The target was acyl carrier protein.

Target sequence: MSNIEERVKKVIAERLSVDEGEIKNESHFIDDLGADSLDLVELVMDLETEFDITIEDEQAEKITSVQSAIDQIEANIG

Starting minibinder sequence: PSPLEFYENMRAEVERVAREVEGSGHQGALRRIYELLAELGRLVQQIKDAERRGEPEAVIEDLYIRIWATARQIARIIRNVRASQ

Folding the sequences together gives this model.
């Protein structure tokens, strides 16, 4: 069981007001989960807070799906 | 989303925030947000112009990174304004 994956999905569910069970690792935030542009920016900031990390702008612009968010977080935590 | 869609979504949210805090003493924060929104709009236009001119992918990617950075600054101020309501 991935602690990071579970925590990421909880943050997403809260920000986007979607059921955690509807969130797949391959889900795209805008196309699949209904996020708008501000939601996506806010989500990245929420993830930085949840994991106590800094996601650089170069990394943040690559975050478009649940899996890509997990990947960037794993890269930052080390 | 396209850069234009991204800008339009952000502009709509900024306008909602401005209405929410009307008369609440957040004029400095709102001024800063609108300055950043104008910068975001300029960056969107720069991407359109760069694409039209066939600029290298690296130039266009740098503009996308700058859009993201600007958008995060706007979002931070919005969070602060809403937290103080």
């Amino acid at each position: 069981m991935s602690n990071i994956e579970e925590r990421v999905k909880k943050v997403i569910a809260e920000r986007l007001s979607v059921d955690e069970g509807e969130i797949k690792n391959e889900s795209h935030f805008i196309d699949d989960l209904g996020a708008d542009s501000l939601d996506l920016v806010e989500l990245v900031m929420d993830l930085e807070t949840e994991f106590d990390i800094t996601i650089e702008d170069e990394q943040a612009e690559k975050i478009t799906s649940v899996q890509s968010a997990i990947d960037q977080i794993e890269a930052n935590i080390g | 989303p396209s850069p234009l869609e991204f800008y339009e979504n952000m502009r709509a949210e900024v306008e909602r925030v401005a209405r929410e805090v009307e008369g609440s003493g957040h004029q400095g924060a709102l001024r800063r947000i609108y300055e950043l929104l104008a910068e975001l709009g300029r960056l969107v236009q720069q991407i359109k112009d760069a694409e039209r001119r066939g600029e290298p992918e690296a130039v266009i990617e740098d503009l996308y990174i700058r859009i993201w950075a600007t958008a995060r600054q706007i979002a931070r101020i919005i969070r602060n304004v809403r937290a103080s309501q």

All structures, and all judgments of whether a replacement strengthened, weakened or preserved binding, were computed rather than measured.

The first mutant changed arginine 79 to leucine in the starting binder, which served as the template until bettered. In helix 3, Arg79 formed salt bridges with target Glu42 and Asp46, hydrogen-bonded to the Glu42 backbone and rested on Met45, near the like-charged Arg15. Modelled with the target, the mutant seemed a weaker binder. Leu79 only grazed target Glu42 and Met45, so losing the salt bridges probably outweighed any relief from repulsion.

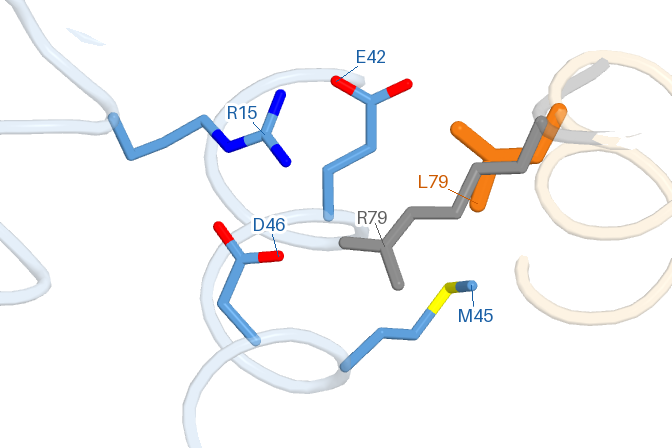
Arginine 79 to leucine is shown with the old side chain gray, the new one orange, and target Arg15, Glu42, Met45 and Asp46 blue. These views use one predicted model apiece and draw its polar contacts as dashes; the discussion ignores those that don't recur across predictions.

The next mutant combined phenylalanine 6 to leucine with arginine 72 to phenylalanine. Phe6, in helix 1, touched target Ser37 and Val41. Arg72, in helix 3, formed salt bridges with target Glu48 and Asp57, touched Val41 and hydrogen-bonded to the Ile55 backbone. The computed outcome was about flat, and the template stayed. Leu6 kept only target Ser37, while Phe72 met target Val41, Val44, Met45 and Ala60, and binder Ile65 and Trp68 lost some packing. Gains and losses may have cancelled.

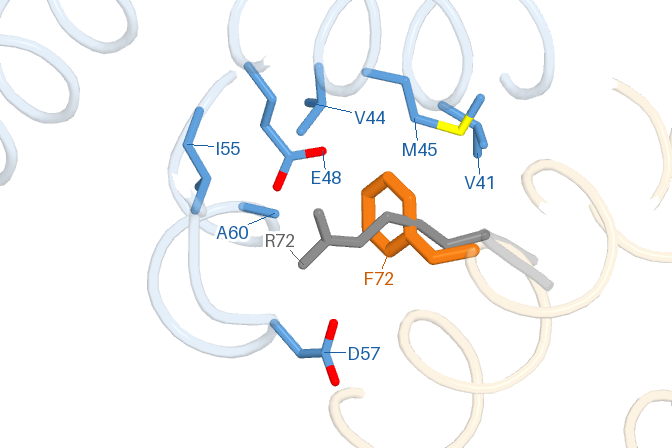
Arginine 72 to phenylalanine is shown among target Val41, Val44, Met45, Glu48, Asp57 and Ala60.

Arginine 72 to glutamate was then paired with alanine 75 to glutamate. Arg72 bridged target Glu48 and Asp57, and Ala75, a turn along the helix, lay against target Met45. Predicted binding went down sharply. The complex could not be modelled reliably, but two new carboxylates would plausibly be repelled by this acidic surface.

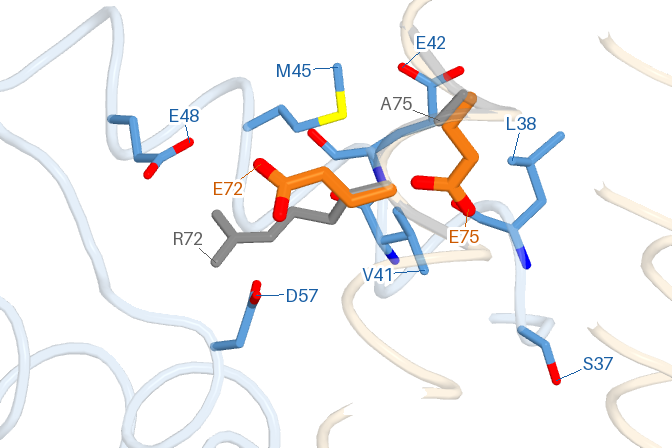
Arginine 72 to glutamate and alanine 75 to glutamate are overlaid on the template's pose near target Met45, Glu48 and Asp57.

Another mutant carried methionine 10 to alanine and tryptophan 68 to methionine. Met10, in helix 1, touched target Leu38, while Trp68, in helix 3, covered target Leu40, Val41, Val44, Asp57, Ala60 and Glu61. The prediction amounted to a neutral change, and neither replacement was kept. Ala10 made no lasting contact, and Met68 reached only target Asp57 and Ala60. The contacts did not explain this tolerance.

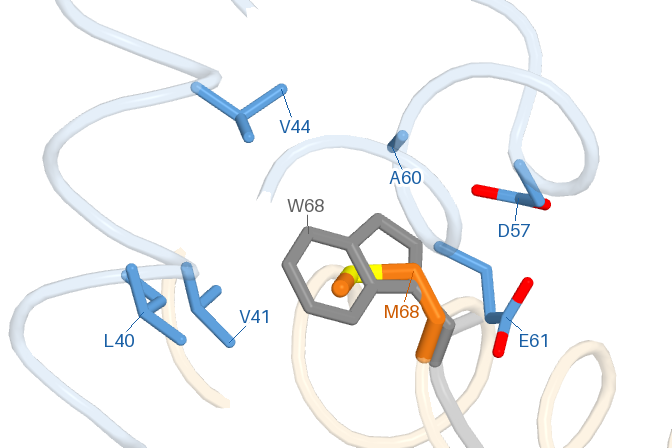
Tryptophan 68 to methionine is shown against target Leu40, Val41, Val44, Asp57, Ala60 and Glu61.

Glutamate 61 to glutamine came with tryptophan 68 to phenylalanine. The binder's Glu61, in helix 3, sat close to the target's own Glu61, and Trp68 covered the patch around target Val41. Together, the replacements had little effect on predicted binding and were dropped. Gln61 hydrogen-bonded to target Glu61, and Phe68 retained target Val41, Val44, Ala60 and Glu61, suggesting that a smaller ring could serve.

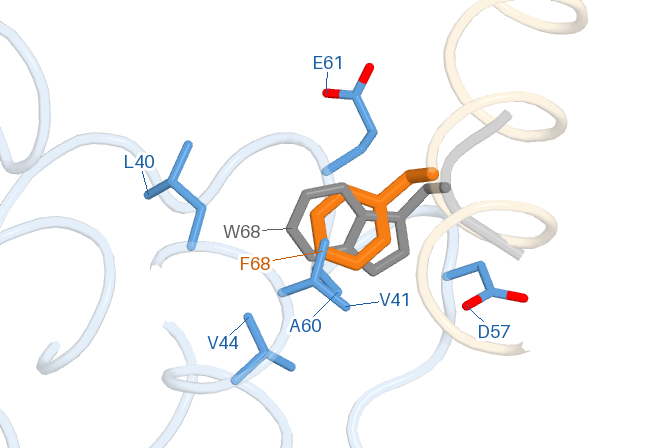
Tryptophan 68 to phenylalanine is shown against target Val41, Val44, Ala60 and Glu61.

Glutamate 13 to histidine accompanied arginine 72 to tyrosine. Glu13, in helix 1, leaned on target Leu38, and Arg72 paired with target Glu48 and Asp57. The model indicated that binding would probably be severely compromised. It gave no dependable placement of the binder, so lost charge pairing was only a possible cause.

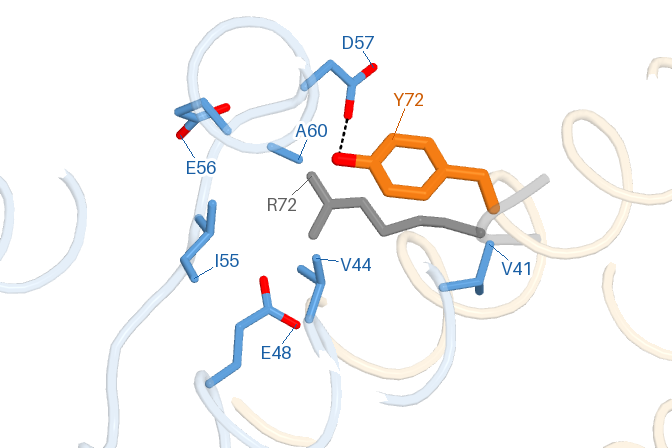
Arginine 72 to tyrosine is shown near target Glu48, Ile55 and Asp57.

The following mutant changed isoleucine 65 to asparagine and arginine 79 to tryptophan. Ile65, in helix 3, lay against target Asp57 and Glu58, while Arg79 bridged target Glu42 and Asp46. This mutant appeared weaker when modelled. Its position on the target was uncertain, and either lost nonpolar packing or lost charge could have contributed.

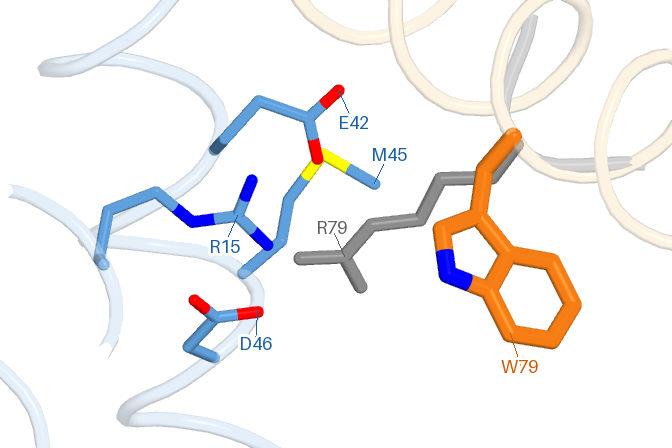
Arginine 79 to tryptophan is overlaid on the template's pose beside target Glu42, Met45 and Asp46.

Glutamate 61 to phenylalanine was combined with arginine 72 to glutamate. Binder Glu61 faced target Glu61, and Arg72 engaged target Glu48 and Asp57. The computed outcome was strongly negative for binding. No trustworthy complex emerged, although both Glu72 mutants were consistent with repulsion from the target's acids.

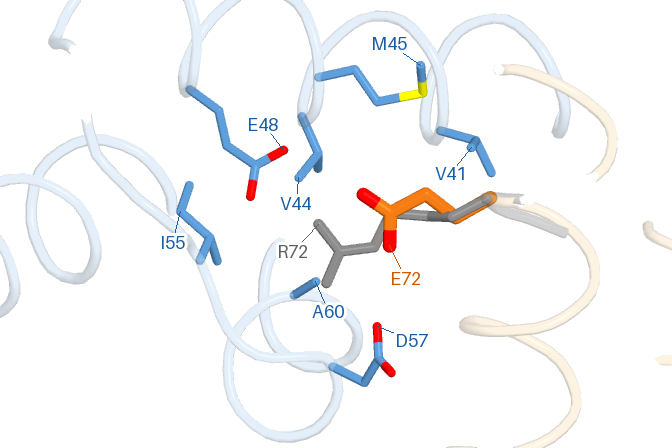
Arginine 72 to glutamate is overlaid on the template's pose beside target Glu48, Ile55 and Asp57.

Asparagine 9 to serine altered a helix 1 residue that touched and hydrogen-bonded to target Ser37. Predicted binding stayed about level, and the template was retained. Ser9 merely brushed target Asp36, Ser37 and Leu38, so the original hydrogen bond probably contributed little.

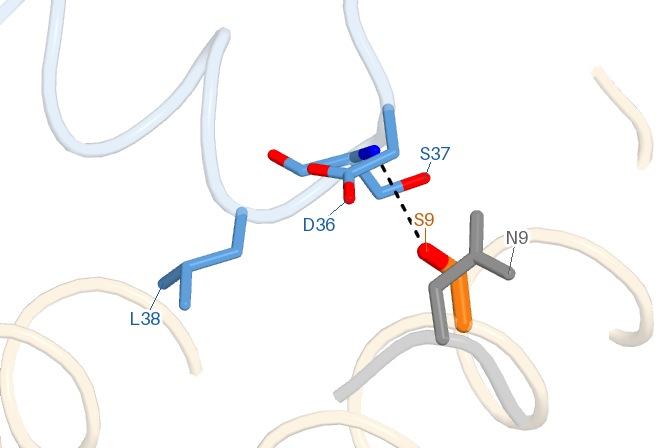
Asparagine 9 to serine is shown beside target Asp36, Ser37 and Leu38.

Glutamate 13 to phenylalanine and arginine 72 to phenylalanine came next. Glu13 touched target Leu38, and Arg72 held target Glu48 and Asp57. The prediction was a large setback, with no reliable bound structure. Phe72 had been tolerated alongside Leu6, so either Phe13 was harmful or Leu6 had masked a cost of losing the arginine.

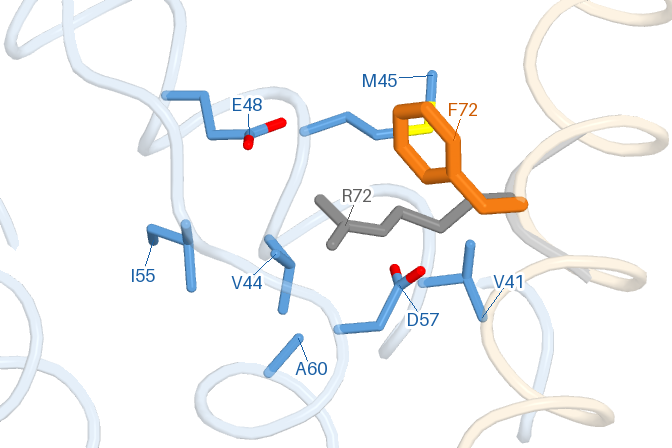
Arginine 72 to phenylalanine is overlaid on the template's pose near target Val41, Glu48 and Asp57.

Tyrosine 64 to arginine was paired with tryptophan 68 to phenylalanine, both in helix 3. Tyr64 had no stable target contact, whereas Trp68 covered the patch around target Val41 and Val44. The replacements greatly improved predicted binding, and this mutant became the template. Arg64 packed against target Glu61 and formed a salt bridge with it, while Phe68 kept the middle of the patch. Binder Glu61 exchanged its like-charge encounter for a salt bridge with target Lys62, and binder Arg72 reached target Met45. Since Phe68 had appeared in a neutral mutant, better charge pairing seemed the likelier explanation, although Arg64 was never tested alone.

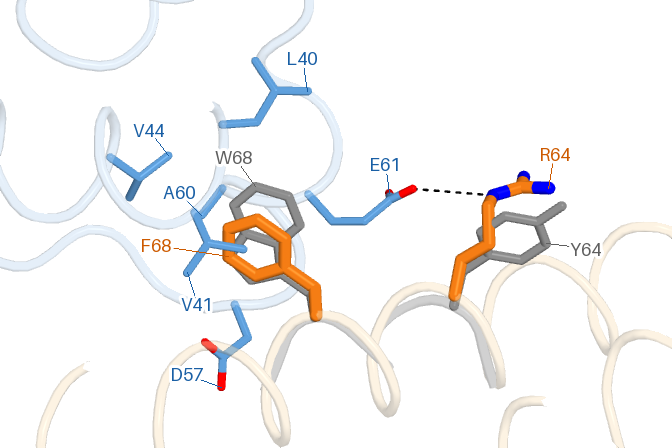
Tyrosine 64 to arginine and tryptophan 68 to phenylalanine are shown with target Val41, Val44, Ala60 and Glu61.

On this template, arginine 64 to lysine accompanied isoleucine 65 to valine. Arg64 paired with target Glu61, and Ile65 touched target Asp57 and Glu58. The model suggested that binding would be compromised. Val65 kept both contacts, but Lys64 touched target Glu61 without a salt bridge, and the two Glu61 residues drew close again. Poorer charge pairing may have been responsible, though the smaller valine could also have mattered.

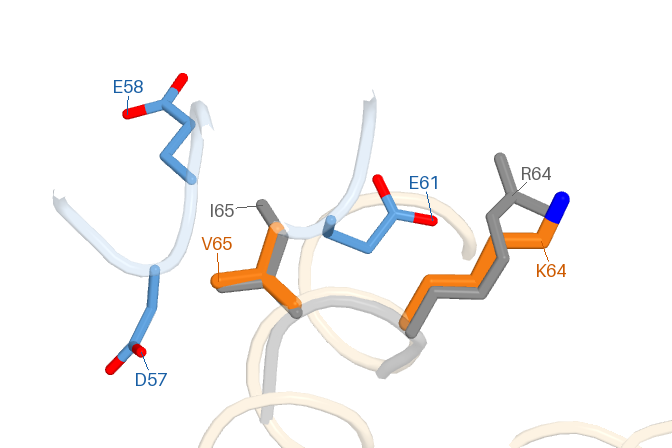
Arginine 64 to lysine and isoleucine 65 to valine are shown with target Asp57, Glu58 and Glu61.

Arginine 79 to tyrosine replaced the side chain that bridged target Glu42 and Asp46 and rested on Met45. The modelled mutant looked a much weaker binder. Tyr79 found no steady partner, and binder Glu61 lost target Lys62 and approached target Glu61. As with leucine and tryptophan, an uncharged residue apparently could not stand in for arginine.

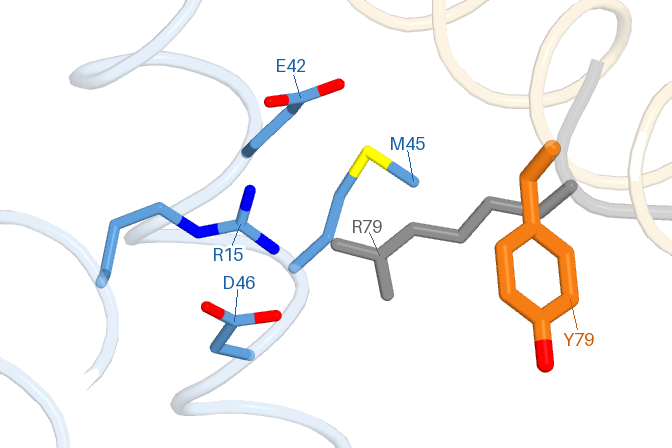
Arginine 79 to tyrosine is shown with target Arg15, Glu42, Met45 and Asp46.

Isoleucine 65 to serine changed the residue lying against target Asp57 and Glu58. Compared with the template, the computed result was strongly negative. Ser65 scarcely reached target Glu61, and the salt bridges made by binder Glu61 and Arg64 both disappeared. Isoleucine's nonpolar bulk may have steadied this stretch against the target, which would also fit the Asn65 and Val65 mutants.

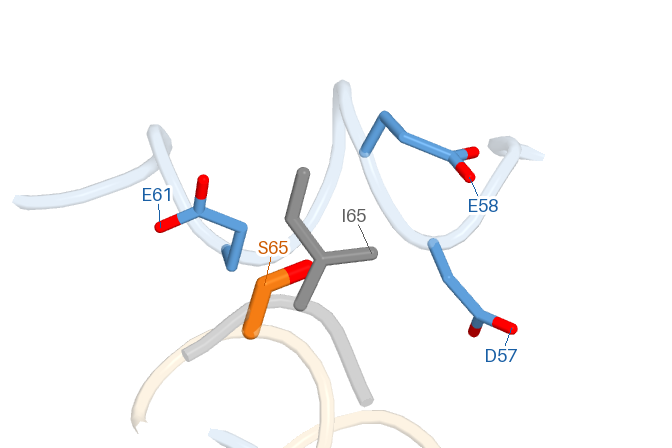
Isoleucine 65 to serine is shown beside target Asp57, Glu58 and Glu61.

Phenylalanine 6 to histidine exchanged the ring that touched target Ser37 and Val41. Predicted binding went down. His6 retained only target Ser37, and its polar ring probably suited the neighbouring hydrophobic surface less well.

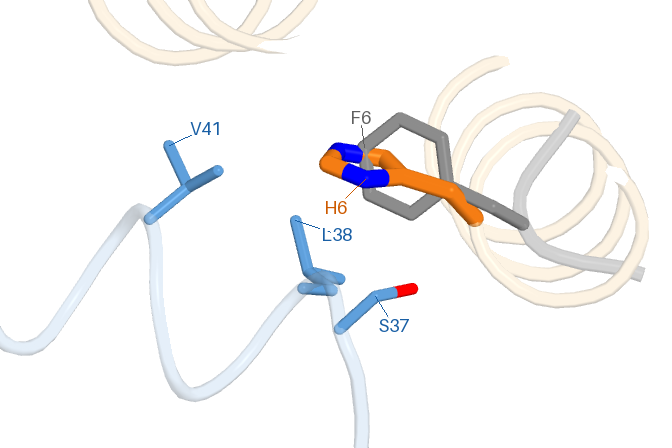
Phenylalanine 6 to histidine is shown beside target Ser37, Leu38 and Val41.

Phenylalanine 6 to leucine was then made alone, at the same contact with target Ser37 and Val41. The prediction was a large improvement, and the mutant became the template. Leu6 settled against target Ser37 and Leu38, and binder Asn9 also gained contact with Leu38. A branched nonpolar side chain seemingly fitted here better than either flat ring.

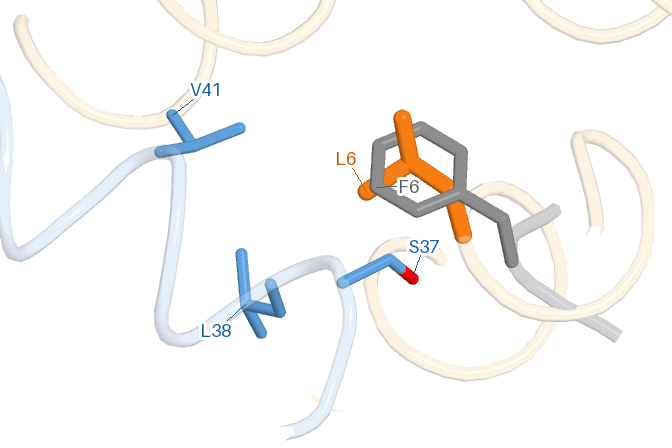
Phenylalanine 6 to leucine is shown beside target Ser37, Leu38 and Val41.

Alanine 69 to isoleucine enlarged a helix 3 residue touching target Asp57. The replacement badly impaired predicted binding. Ile69 still met target Asp57, but binder Ile65 no longer did, suggesting that the added bulk crowded a close approach.

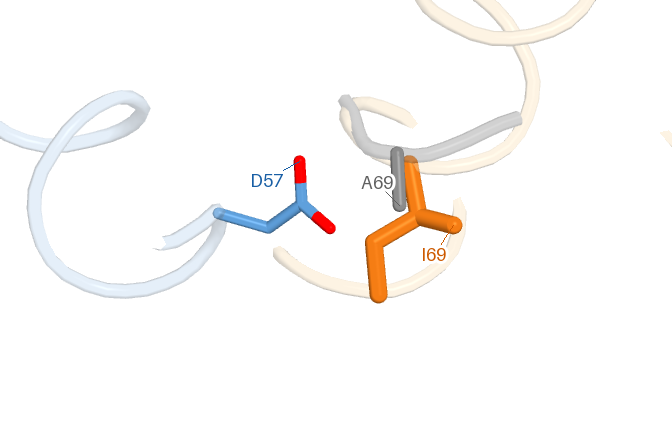
Alanine 69 to isoleucine is shown beside target Asp57.

Proline 1 to tryptophan and serine 2 to asparagine changed the binder's N-terminal loop. Pro1 rested on target Ile30, and Ser2 grazed target Ser37. The model indicated that binding would probably be improved, and both replacements entered the template. Trp1 lay against target Ser37, Leu40 and Glu61, hydrogen-bonding to that glutamate's side chain and backbone. The Asn2 backbone and binder Glu5 hydrogen-bonded to target Ser37, and binder Leu6 reached target Val41, while binder Arg64 and Arg72 lost some packing. A better anchored terminus was the likely reason, though neither replacement was isolated.

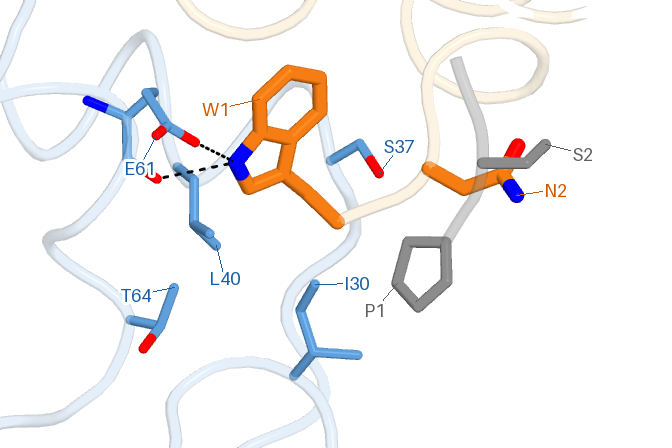
Proline 1 to tryptophan and serine 2 to asparagine are shown with target Ile30, Ser37, Leu40 and Glu61.

Asparagine 9 to methionine was combined with arginine 76 to leucine. Asn9 now hydrogen-bonded to target Asp36 and touched Leu38, while Arg76, in helix 3, lay on target Met45. The modelled mutant seemed no different as a binder and was not kept. Met9 touched target Asp36 and Leu38, and Leu76 retained target Met45, so packing alone may have sufficed at both positions.

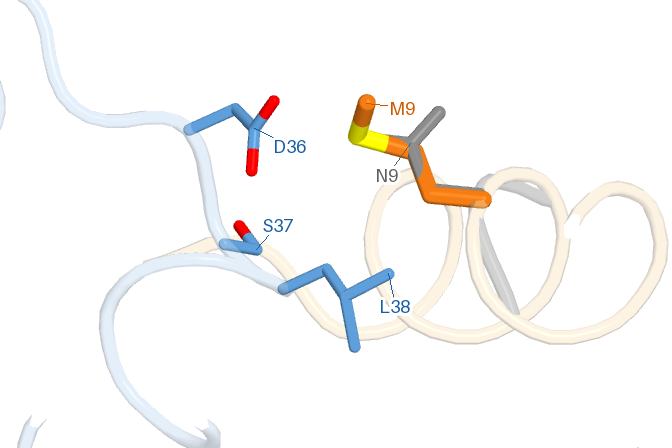
Asparagine 9 to methionine is shown beside target Asp36, Ser37 and Leu38.

The best design carried Trp1, Asn2, Leu6, Arg64 and Phe68. It had a confidently modelled interface and was predicted to bind far better than the starting binder.

Final sequence: WNPLELYENMRAEVERVAREVEGSGHQGALRRIYELLAELGRLVQQIKDAERRGEPEAVIEDLRIRIFATARQIARIIRNVRASQ

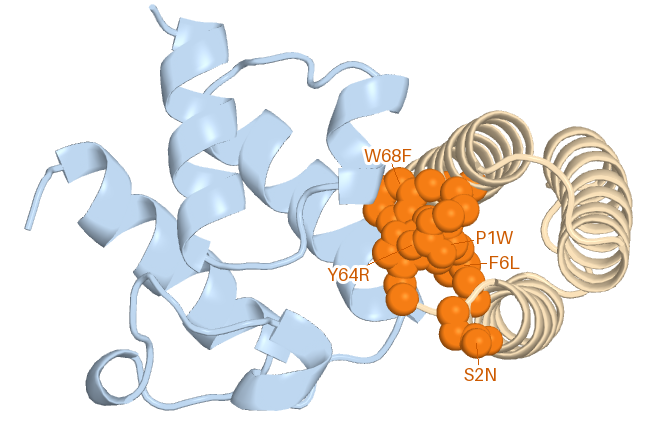
The final complex is shown with the target pale blue, the binder pale orange, and side chains that differ from the start as orange spheres.

Overall, the predictions favored a binder that met this target's acids with arginines along helix 3: Arg64 for target Glu61, Arg72 for target Glu48 and Asp57, and Arg79 for target Glu42 and Asp46. Between them, they favored bulky nonpolar Ile65, small Ala69 and a hydrophobic residue at position 68, where size appeared flexible. Near target Ser37 and Leu38, they preferred aliphatic Leu6 and the packing and hydrogen bonds of Trp1 with Asn2, while binder positions 9, 10 and 76 seemed tolerant. The models argued against uncharged residues at binder position 79, smaller or polar residues at 65, bulk at 69 and histidine at 6. Combinations that removed Arg72 were usually strongly disfavored, including both that put an acid there.